A tryptophan in a strand is the landmark of this binding site. It belongs to RusA from Mitsuokella, a crossover junction endodeoxyribonuclease, and its broad aromatic face sits among charged neighbours, both arginines and acids. The binder is a nanobody, and the exercises below ask how changes in its loops suit that surface.

Target sequence, RusA (possibly one domain of it): MTKELFITIPVPITENHAFFYRKGMKILNKRGKEWMKNAEDSMRVAMEEQGWQTVNNEKVIVELWHYWPDKRVRDCSNSLKLLCDSIQNAGIVNNDRWLLCRQQDFSVDRENPRLEMRIRRFNNE
Starting nanobody, the first current lead: QVQLVESGGGLVQAGGSLRLSCAASGSDSSFYYMGWYRQAPGKQRDFLAVINLFGYTKYADSVKGRFTISRDNAKNTAYLQMNSLKVEDTAVYYCAAKDTSDDDFEYWGQGTQVTVSS

The two are predicted to dock like this:
């Protein structure tokens, strides 16, 4: 199994743009479903190509580099839940409770807005 | 200590090709950015190319289409493939590395000479 997994996905949309509420229930809308499908497909391809197998019940570090499409102020935490759900759904981990998400840097790239992720098992050394 | 060591320089005829390597040592993990610069005698150091950890690249206009930067994260090594070399490409070529998008490059190699003869 590879020690590090490298994944690039579209910048996450925020939860208020990914969900709507109906009868008191939070429901994933079309935009949210599309983003999650695209992200999860990319994760599964990366797992196969790089030889990543599901990590079960062990801490996993997810290092994040955001490339925003413009200079508007953004809160990375507003899309973290959706991202962690996608990481679990793709099978990178068995449960997203084990994810240690770490914002490394952010910048602007108008031509190639994206989220870059380096994923690795937690190293106590 | 972090060290960057360039190799692969030398003498080549115009129209020829060279591949430069830059091996990084003394770091626990791969640098987020690795890049190449060059400096001809009496001139300023010029940006050539940069690659991030995920393979995204940028090039100076003067070398776009002729030079290709790449990297091997497992070996902590960057490469510069230089094709269709011209006499004006004669310079000392430097490898550089950094971890942040907004800061200047923090680490520099000692350089390798590339000489292109007509």
């Amino acid at each position: 199994m590879t020690k590090e997994l490298f994944i690039t996905i579209p910048v996450p949309i925020t939860e208020n743009h990914a969900f709507f509420y109906r009868k008191g229930m939070k429901i994933l809308n079309k935009r949210g479903k599309e983003w999650m499908k695209n992200a999860e497909d990319s994760m599964r391809v990366a797992m196969e190509e790089q030889g990543w197998q599901t990590v079960n019940n062990e801490k996993v570090i997810v290092e994040l580099w955001h490339y925003w499409p413009d200079k508007r102020v953004r809160d990375c935490s507003n899309s973290l839940k959706l991202l962690c759900d996608s990481i679990q759904n793709a099978g990178i981990v068995n449960n997203d409770r084990w994810l240690l998400c770490r914002q490394q840097d952010f910048s602007v790239d108008r031509e190639n807005p994206r989220l870059e992720m380096r994923i690795r098992r937690f190293n106590n050394e | 200590q972090v060290q960057l060591v360039e190799s692969g320089g030398g003498l080549v005829q115009a129209g020829g090709s060279l591949r430069l390597s830059c091996a990084a040592s003394g770091s626990d993990s791969s640098f987020y950015y690795m890049g190449w610069y060059r400096q001809a005698p009496g001139k300023q150091r010029d940006f050539l190319a940069v690659i991030n950890l995920f393979g995204y690249t940028k090039y100076a206009d003067s070398v776009k289409g002729r030079f290709t930067i790449s990297r091997d994260n497992a070996k902590n090594t960057a490469y510069l493939q230089m094709n269709s070399l011209k006499v004006e490409d004669t310079a000392v070529y430097y490898c550089a590395a950094k971890d942040t998008s907004d800061d200047d490059f923090e680490y520099w190699g000692q350089g390798t000479q590339v000489t292109v003869s007509s």

Residues are numbered sequentially along each chain, not by an antibody scheme. The structures are computed, and so is the direction of every binding change; no measurement confirms either.

The tryptophan is W65. In the starting model, Y32 of the binder's CDR1 packs against it and hydrogen-bonds to target Y67 and E116. In CDR2, F54 covers F6, I7, W65, E116, M117 and R118. Each variant is built on the current lead and compared with it.

## Variant 1: positions 32 and 33

Problem: Y32 packs on target W65 and hydrogen-bonds to Y67 and E116; its neighbour Y33 also hydrogen-bonds to Y67. Would Y to I at position 32 with Y to K at position 33 likely compromise the hold of the binder on the target?

Solution: Yes, the prediction is a much weaker hold, and the current lead stays. The model finds no dependable placement, so new contacts cannot be read. Isoleucine lacks the ring and hydroxyl of tyrosine, which may matter here.

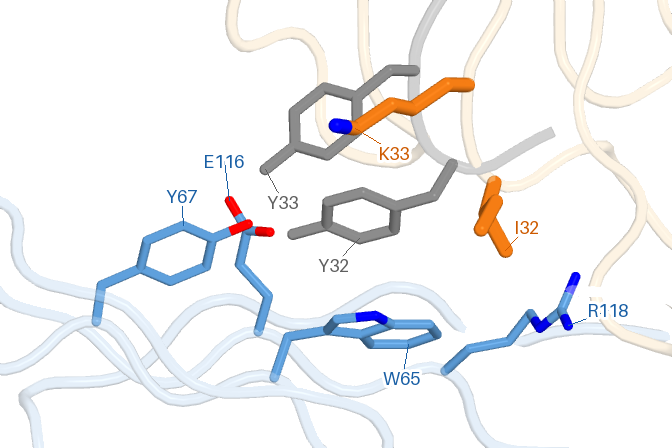
Y to I at position 32 and Y to K at position 33, near target W65, Y67, E116 and R118; old side chains are gray, new ones orange and target residues blue. These views use one predicted model apiece and draw its polar contacts as dashes; the text goes by what most predictions agree on, which may be fewer bonds.

## Variant 2: positions 29 and 32

Problem: In CDR1, S29 makes only slight contact with target R118, while Y32 holds W65, Y67 and E116. Would you expect S to Y at position 29 with Y to E at position 32 to destabilise the binder–target complex?

Solution: Yes, the complex is predicted to be strongly destabilised; the current lead is kept. Its pose is too uncertain to interpret. One plausible factor is that glutamate brings a negative charge towards target E116, which is also negative.

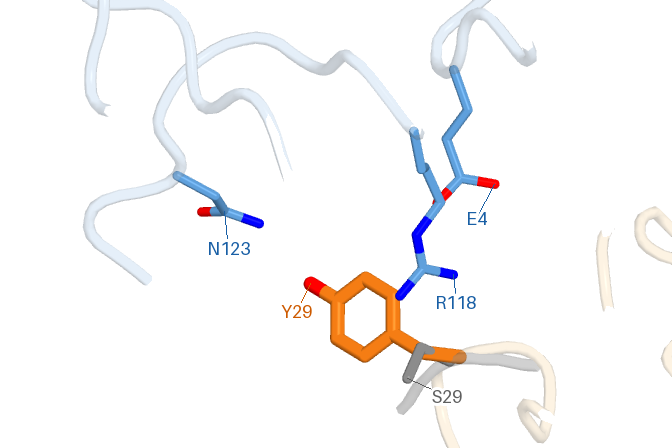
S to Y at position 29, laid onto the earlier design's pose, with target E4, R118 and N123.

## Variant 3: positions 53 and 54

Problem: At the CDR2 tip, L53 packs on target F6 and R118, and F54 spreads over F6, I7, W65, E116, M117 and R118. Does L to W at position 53 with F to T at position 54 strengthen the binding of the binder to the target?

Solution: No, binding is predicted to get much weaker, so the current lead remains. No trustworthy interface emerges from the model. Threonine is smaller than phenylalanine and not aromatic, so it probably covers this patch less well.

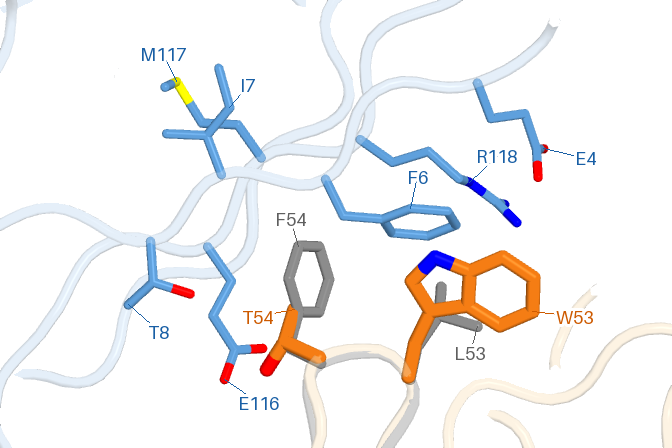
L to W at position 53 and F to T at position 54, laid onto the earlier design's pose, with target E4, F6, I7, T8, E116, M117 and R118.

## Variant 4: positions 30, 56 and 101

Problem: S30 in CDR1 only grazes target R118. Y56 in CDR2 packs on T8, N112 and R114. S101 in CDR3 hydrogen-bonds to D105 through both backbone and side chain. If you have time, could you check for me whether S to G at position 30, Y to E at position 56 and S to H at position 101 give the target a stronger partner than the current lead?

Solution: Yes, a stronger partner by prediction, and this variant becomes the current lead. H101 keeps the backbone bond to D105 and packs on Y67, D105, F106 and S107. E56 packs on R114, though it lies near the like-charged E116. G30 has no steady contact. Elsewhere, the S29 backbone now bonds to R118, L53 reaches W65 and N73 reaches F6. The larger histidine probably helps, but the three substitutions are not separated.

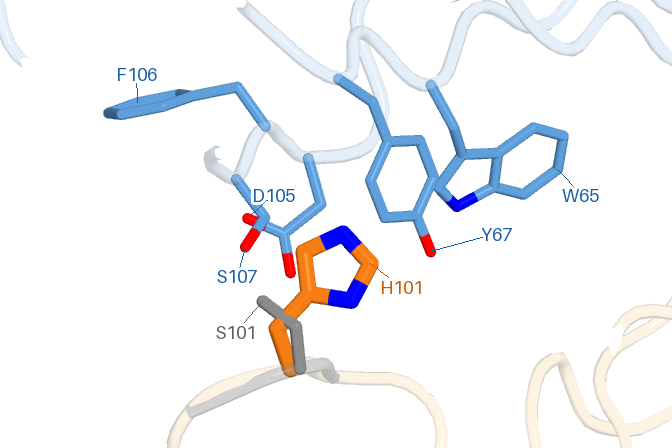
S to H at position 101, with target W65, Y67, D105, F106 and S107.

## Variant 5: positions 53 and 54

Problem: In the current lead, L53 packs on target F6, W65 and R118, beside F54 on its wide patch. Would L to F at position 53 with F to M at position 54 likely compromise the hold of the binder on the target?

Solution: Yes, the hold is expected to suffer badly, and the current lead is unchanged. The modelled placement is unreliable. Methionine is greasy and fairly large but has no aromatic ring, a possible reason for the loss.

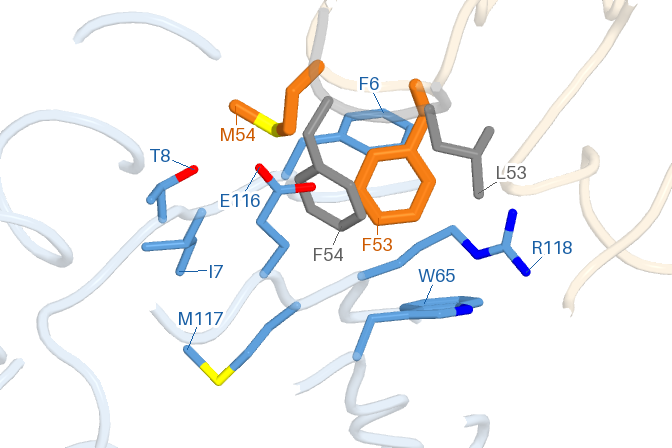
L to F at position 53 and F to M at position 54, with target F6, I7, T8, W65, E116, M117 and R118.

## Variant 6: positions 29, 32 and 56

Problem: The S29 backbone bonds to target R118, Y32 serves W65, Y67 and E116, and E56 packs on R114 with E116 close by. Would you expect S to G at position 29, Y to I at position 32 and E to Q at position 56 to destabilise the binder–target complex?

Solution: Yes, a large destabilisation is predicted; the current lead carries on. The new side chains cannot be placed with confidence. Isoleucine cannot replace tyrosine's hydrogen bonds, which may contribute, but the blame cannot be divided among the three.

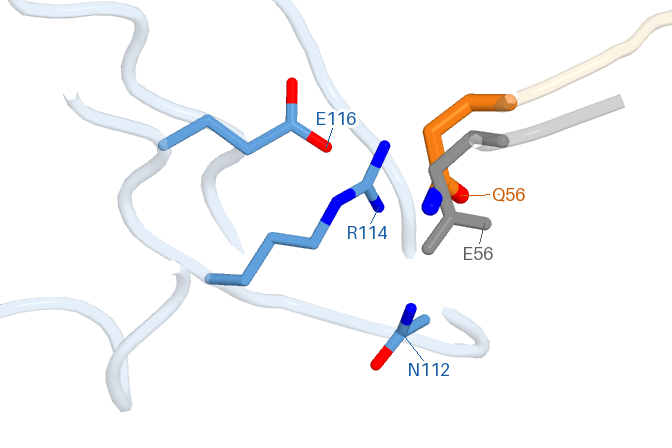
E to Q at position 56, with target N112, R114 and E116.

## Variant 7: positions 29, 32 and 54

Problem: S29 still offers its backbone to target R118, while Y32 and F54 both pack against W65. Does S to P at position 29, Y to S at position 32 and F to V at position 54 strengthen the binding of the binder to the target?

Solution: No, binding is predicted to become far weaker, and the current lead holds its place. There is no reliable pose to examine. Two aromatic side chains give way to smaller ones, which probably leaves W65 poorly covered.

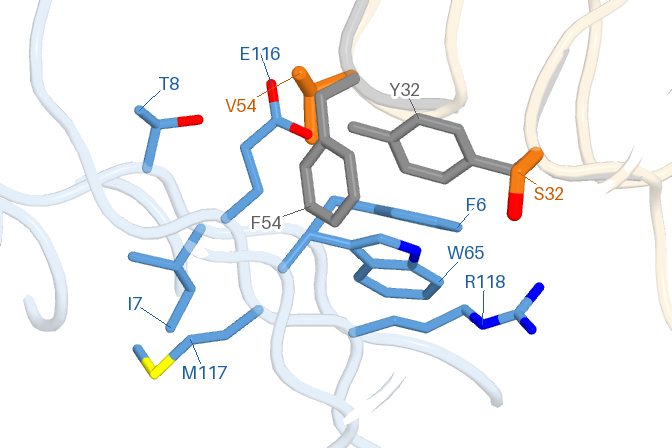
Y to S at position 32 and F to V at position 54, laid onto the earlier design's pose, with target F6, I7, T8, W65, E116, M117 and R118.

## Variant 8: positions 29 and 101

Problem: S29 bonds to target R118 through its backbone. H101 packs on Y67, D105, F106 and S107, with a backbone bond to D105. If you have time, could you check for me whether S to Y at position 29 with H to R at position 101 gives the target a stronger partner than the current lead?

Solution: No, a much weaker one by prediction, so the current lead stays. Here the contacts are visible. Y29 keeps the backbone bond and adds packing on R120, but R101 is left with only S107, which it packs on and hydrogen-bonds to. The lost contacts with Y67, D105 and F106 may explain the drop.

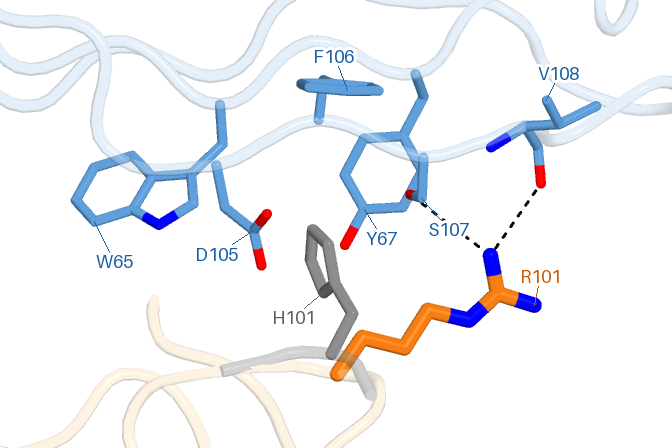
H to R at position 101, with target W65, Y67, D105, F106, S107 and V108.

## Variant 9: positions 29 and 54

Problem: The backbone of S29 reaches target R118, and F54 lies over F6, I7, W65, E116, M117 and R118. Would S to N at position 29 with F to D at position 54 likely compromise the hold of the binder on the target?

Solution: Yes, very likely, according to the model; the current lead is retained. It gives no settled arrangement. Aspartate is small and charged, a poor match for a largely hydrophobic patch that also contains acidic E116.

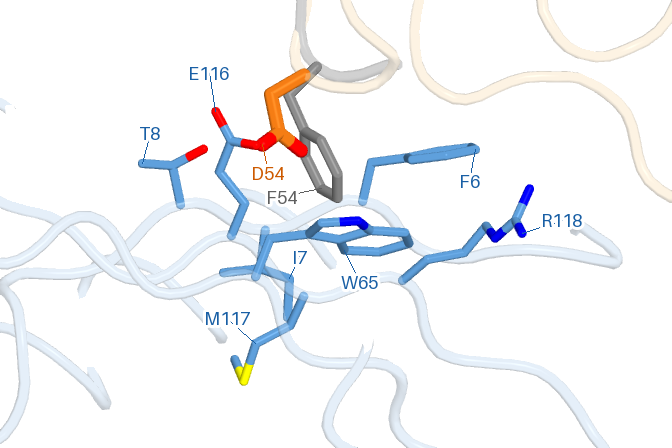
F to D at position 54, laid onto the earlier design's pose, with target F6, I7, T8, W65, E116, M117 and R118.

## Variant 10: positions 52, 54 and 99

Problem: N52 in CDR2 hydrogen-bonds to target E116, F54 covers its usual patch, and D99 in CDR3 lies at the edge of contact with D105. Would you expect N to R at position 52, F to I at position 54 and D to K at position 99 to destabilise the binder–target complex?

Solution: Yes, the predicted complex is much less stable, and the current lead is not replaced. Its geometry is too doubtful to read. Isoleucine is hydrophobic but not aromatic, which may count against it; the effects of the two new positive charges cannot be separated out.

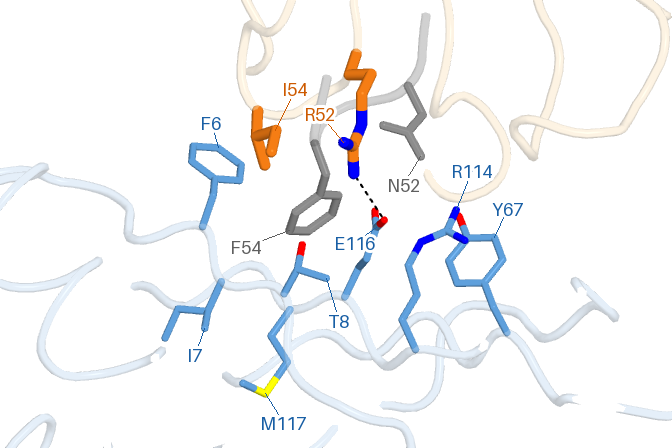
N to R at position 52 and F to I at position 54, with target F6, I7, T8, Y67, R114, E116 and M117.

## Variant 11: positions 53 and 56

Problem: L53 packs on target F6, W65 and R118, and E56 packs on R114 near E116. Does L to I at position 53 with E to F at position 56 strengthen the binding of the binder to the target?

Solution: No, binding is predicted to get weaker, though not drastically, and the current lead stands. I53 keeps F6 and R118 but loses W65. F56 gathers T8, R114 and E116, while N73 lets go of F6. Phenylalanine touches more, yet it gives up a negative charge beside R114, a possible cost.

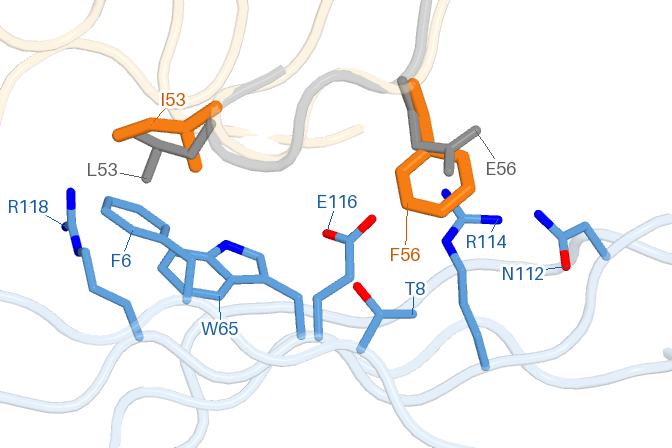
L to I at position 53 and E to F at position 56, with target F6, T8, W65, N112, R114, E116 and R118.

## Variant 12: positions 53 and 56

Problem: The same pair is in play, with L53 on target F6, W65 and R118, and E56 on R114. If you have time, could you check for me whether L to K at position 53 with E to G at position 56 gives the target a stronger partner than the current lead?

Solution: No, a far weaker one is predicted, and the current lead continues. The model settles on no credible pose. Lysine puts a positive charge near R118, which is positive too, and this may be unfavourable.

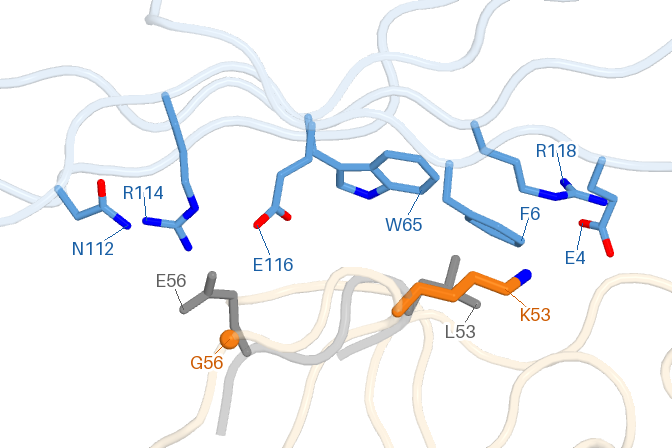
L to K at position 53 and E to G at position 56, with target E4, F6, W65, N112, R114, E116 and R118.

## Variant 13: positions 32 and 53

Problem: Y32 packs on target W65 and hydrogen-bonds to Y67 and E116; L53 packs on F6, W65 and R118. Would Y to F at position 32 with L to I at position 53 likely compromise the hold of the binder on the target?

Solution: Yes, a weaker hold is predicted, by a moderate margin, and the current lead remains. F32 still packs on W65 but makes neither hydrogen bond, probably because it has no hydroxyl. I53 keeps all three contacts. E56 gains a salt bridge with R114, while N52 loses E116 and F54 loses I7 and R118.

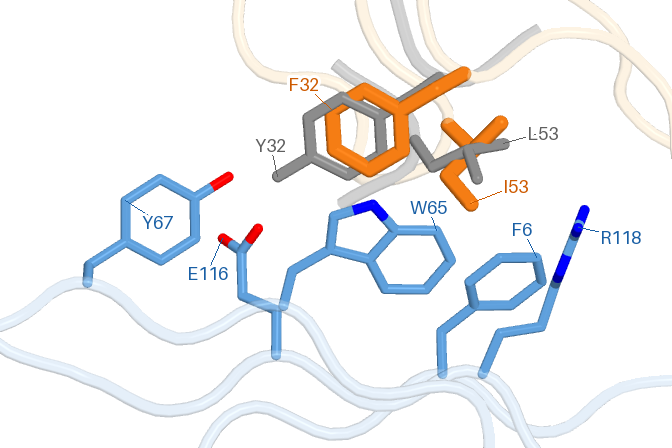
Y to F at position 32 and L to I at position 53, with target F6, W65, Y67, E116 and R118.

## Variant 14: positions 32 and 53

Problem: Y32 and L53 meet on target W65, with Y32 also bonded to Y67 and E116. Would you expect Y to D at position 32 with L to F at position 53 to destabilise the binder–target complex?

Solution: Yes, a severe destabilisation is predicted; the current lead is untouched. No clear binding position results. Aspartate loses the aromatic ring and adds a negative charge near E116, both plausible drawbacks.

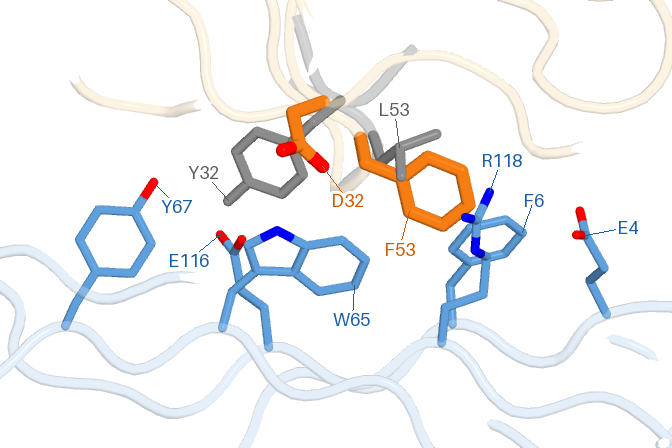
Y to D at position 32 and L to F at position 53, laid onto the earlier design's pose, with target E4, F6, W65, Y67, E116 and R118.

## Variant 15: positions 54 and 100

Problem: F54 keeps its broad hold on the target, from F6 to R118, while T100 in CDR3 has only a marginal contact with D105. Does F to M at position 54 with T to L at position 100 strengthen the binding of the binder to the target?

Solution: No, much weaker binding is predicted, and the current lead is kept. The interface cannot be resolved. The missing aromatic ring at position 54 is a likely contributor, though leucine at position 100 is not tested alone.

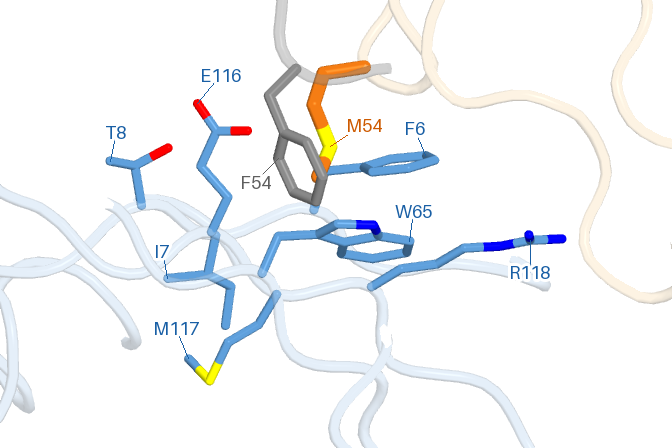
F to M at position 54, with target F6, I7, T8, W65, E116, M117 and R118.

## Variant 16: positions 52 and 100

Problem: N52 hydrogen-bonds to target E116, and T100 sits at the fringe near D105. If you have time, could you check for me whether N to K at position 52 with T to R at position 100 gives the target a stronger partner than the current lead?

Solution: Yes, a stronger partner is predicted, and this variant becomes the current lead. K52 hydrogen-bonds to Y67 instead, despite lying near the like-charged R114. R100 still makes only marginal contact with D105. E56 moves away from E116 and forms a salt bridge with R114, though it now sits near D109; F54 loses I7. That pairing of opposite charges may help, but neither substitution can claim the gain alone.

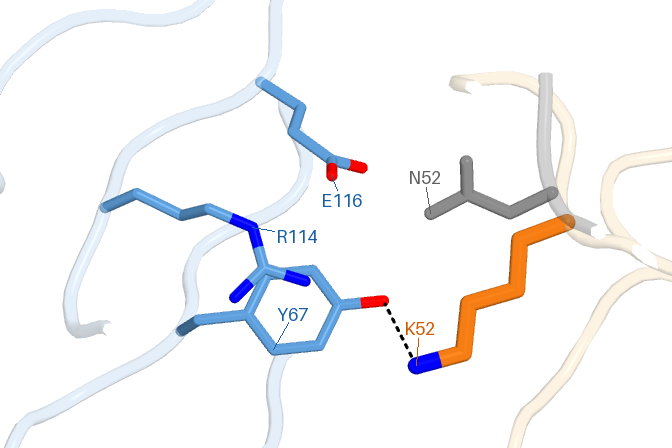
N to K at position 52, with target Y67, R114 and E116.

## Variant 17: positions 29, 53 and 54

Problem: In the current lead, S29 bonds to target R118 through both backbone and side chain. L53 packs on F6, W65 and R118, and F54 on F6, W65, E116, M117 and R118. Would S to H at position 29, L to I at position 53 and F to M at position 54 likely compromise the hold of the binder on the target?

Solution: Yes, a heavy loss of hold is predicted, and the current lead stays. The computed pose is not dependable. Losing the aromatic ring at position 54 may again matter, but three substitutions change together.

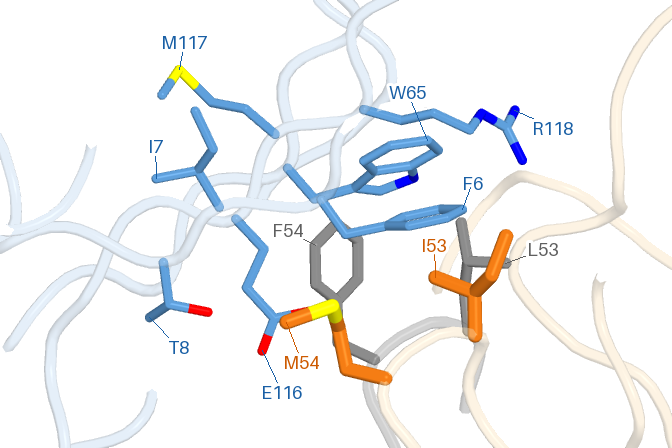
L to I at position 53 and F to M at position 54, with target F6, I7, T8, W65, E116, M117 and R118.

## Variant 18: positions 53, 54 and 99

Problem: L53 and F54 share target F6, W65 and R118, while D99 only brushes D105. Would you expect L to N at position 53, F to K at position 54 and D to S at position 99 to destabilise the binder–target complex?

Solution: Yes, a strongly destabilised complex is predicted, and the current lead is retained. The model offers no firm contacts. Two hydrophobic side chains become polar or charged, which probably suits F6 and W65 poorly.

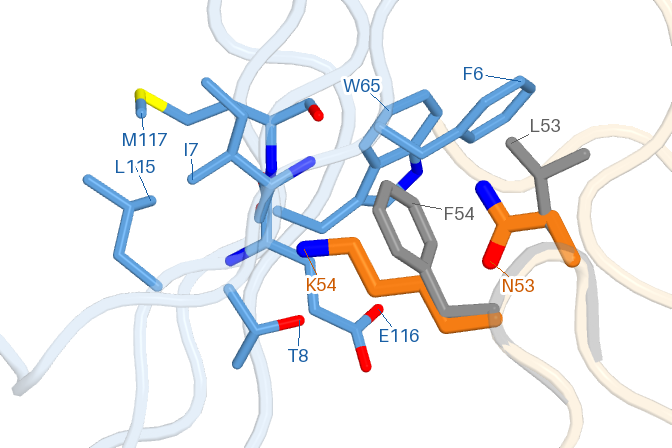
L to N at position 53 and F to K at position 54, laid onto the earlier design's pose, with target F6, I7, T8, W65, L115, E116 and M117.

## What this target wants

The best design overall is the lead from variant 16, predicted to bind far better than the starting nanobody. It carries G30, K52, E56, R100 and H101.

Final nanobody: QVQLVESGGGLVQAGGSLRLSCAASGSDSGFYYMGWYRQAPGKQRDFLAVIKLFGETKYADSVKGRFTISRDNAKNTAYLQMNSLKVEDTAVYYCAAKDRHDDDFEYWGQGTQVTVSS

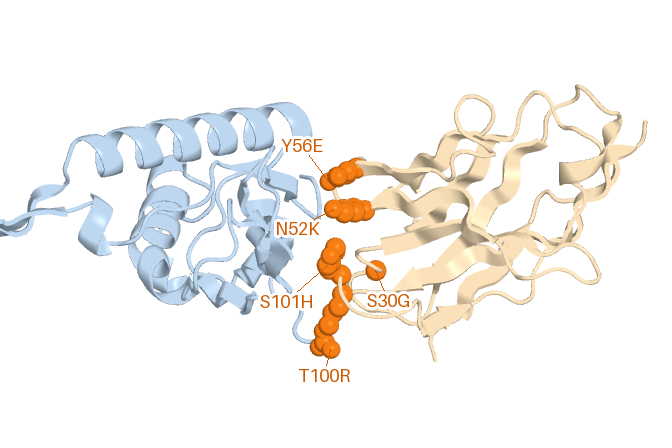
The whole final complex, with the target pale blue, the binder pale orange and side chains that differ from the start shown as orange spheres.

The predictions favor an aromatic, hydrophobic centre. Phenylalanine at position 54 belongs over F6 and W65: every replacement tried there comes out far worse, though always alongside another change. Tyrosine at position 32 appears to need both its ring, for W65, and its hydroxyl, for Y67 and E116. Leucine suits position 53; isoleucine preserves much of its contact, but no variant carrying a replacement there improves.

Around that centre, charge and reach matter. Glutamate at position 56 can pair with R114, lysine at position 52 can bond to Y67, and histidine at position 101 accompanies a gain where arginine accompanies a loss. Serine at position 29 is best left alone, since its bonds to R118 sit in the final interface and no variant replacing it does well. The predictions advise against acids near E116 at position 32, and against small, polar or charged side chains at position 54. Because every variant combines substitutions, these position-by-position lessons remain inferences.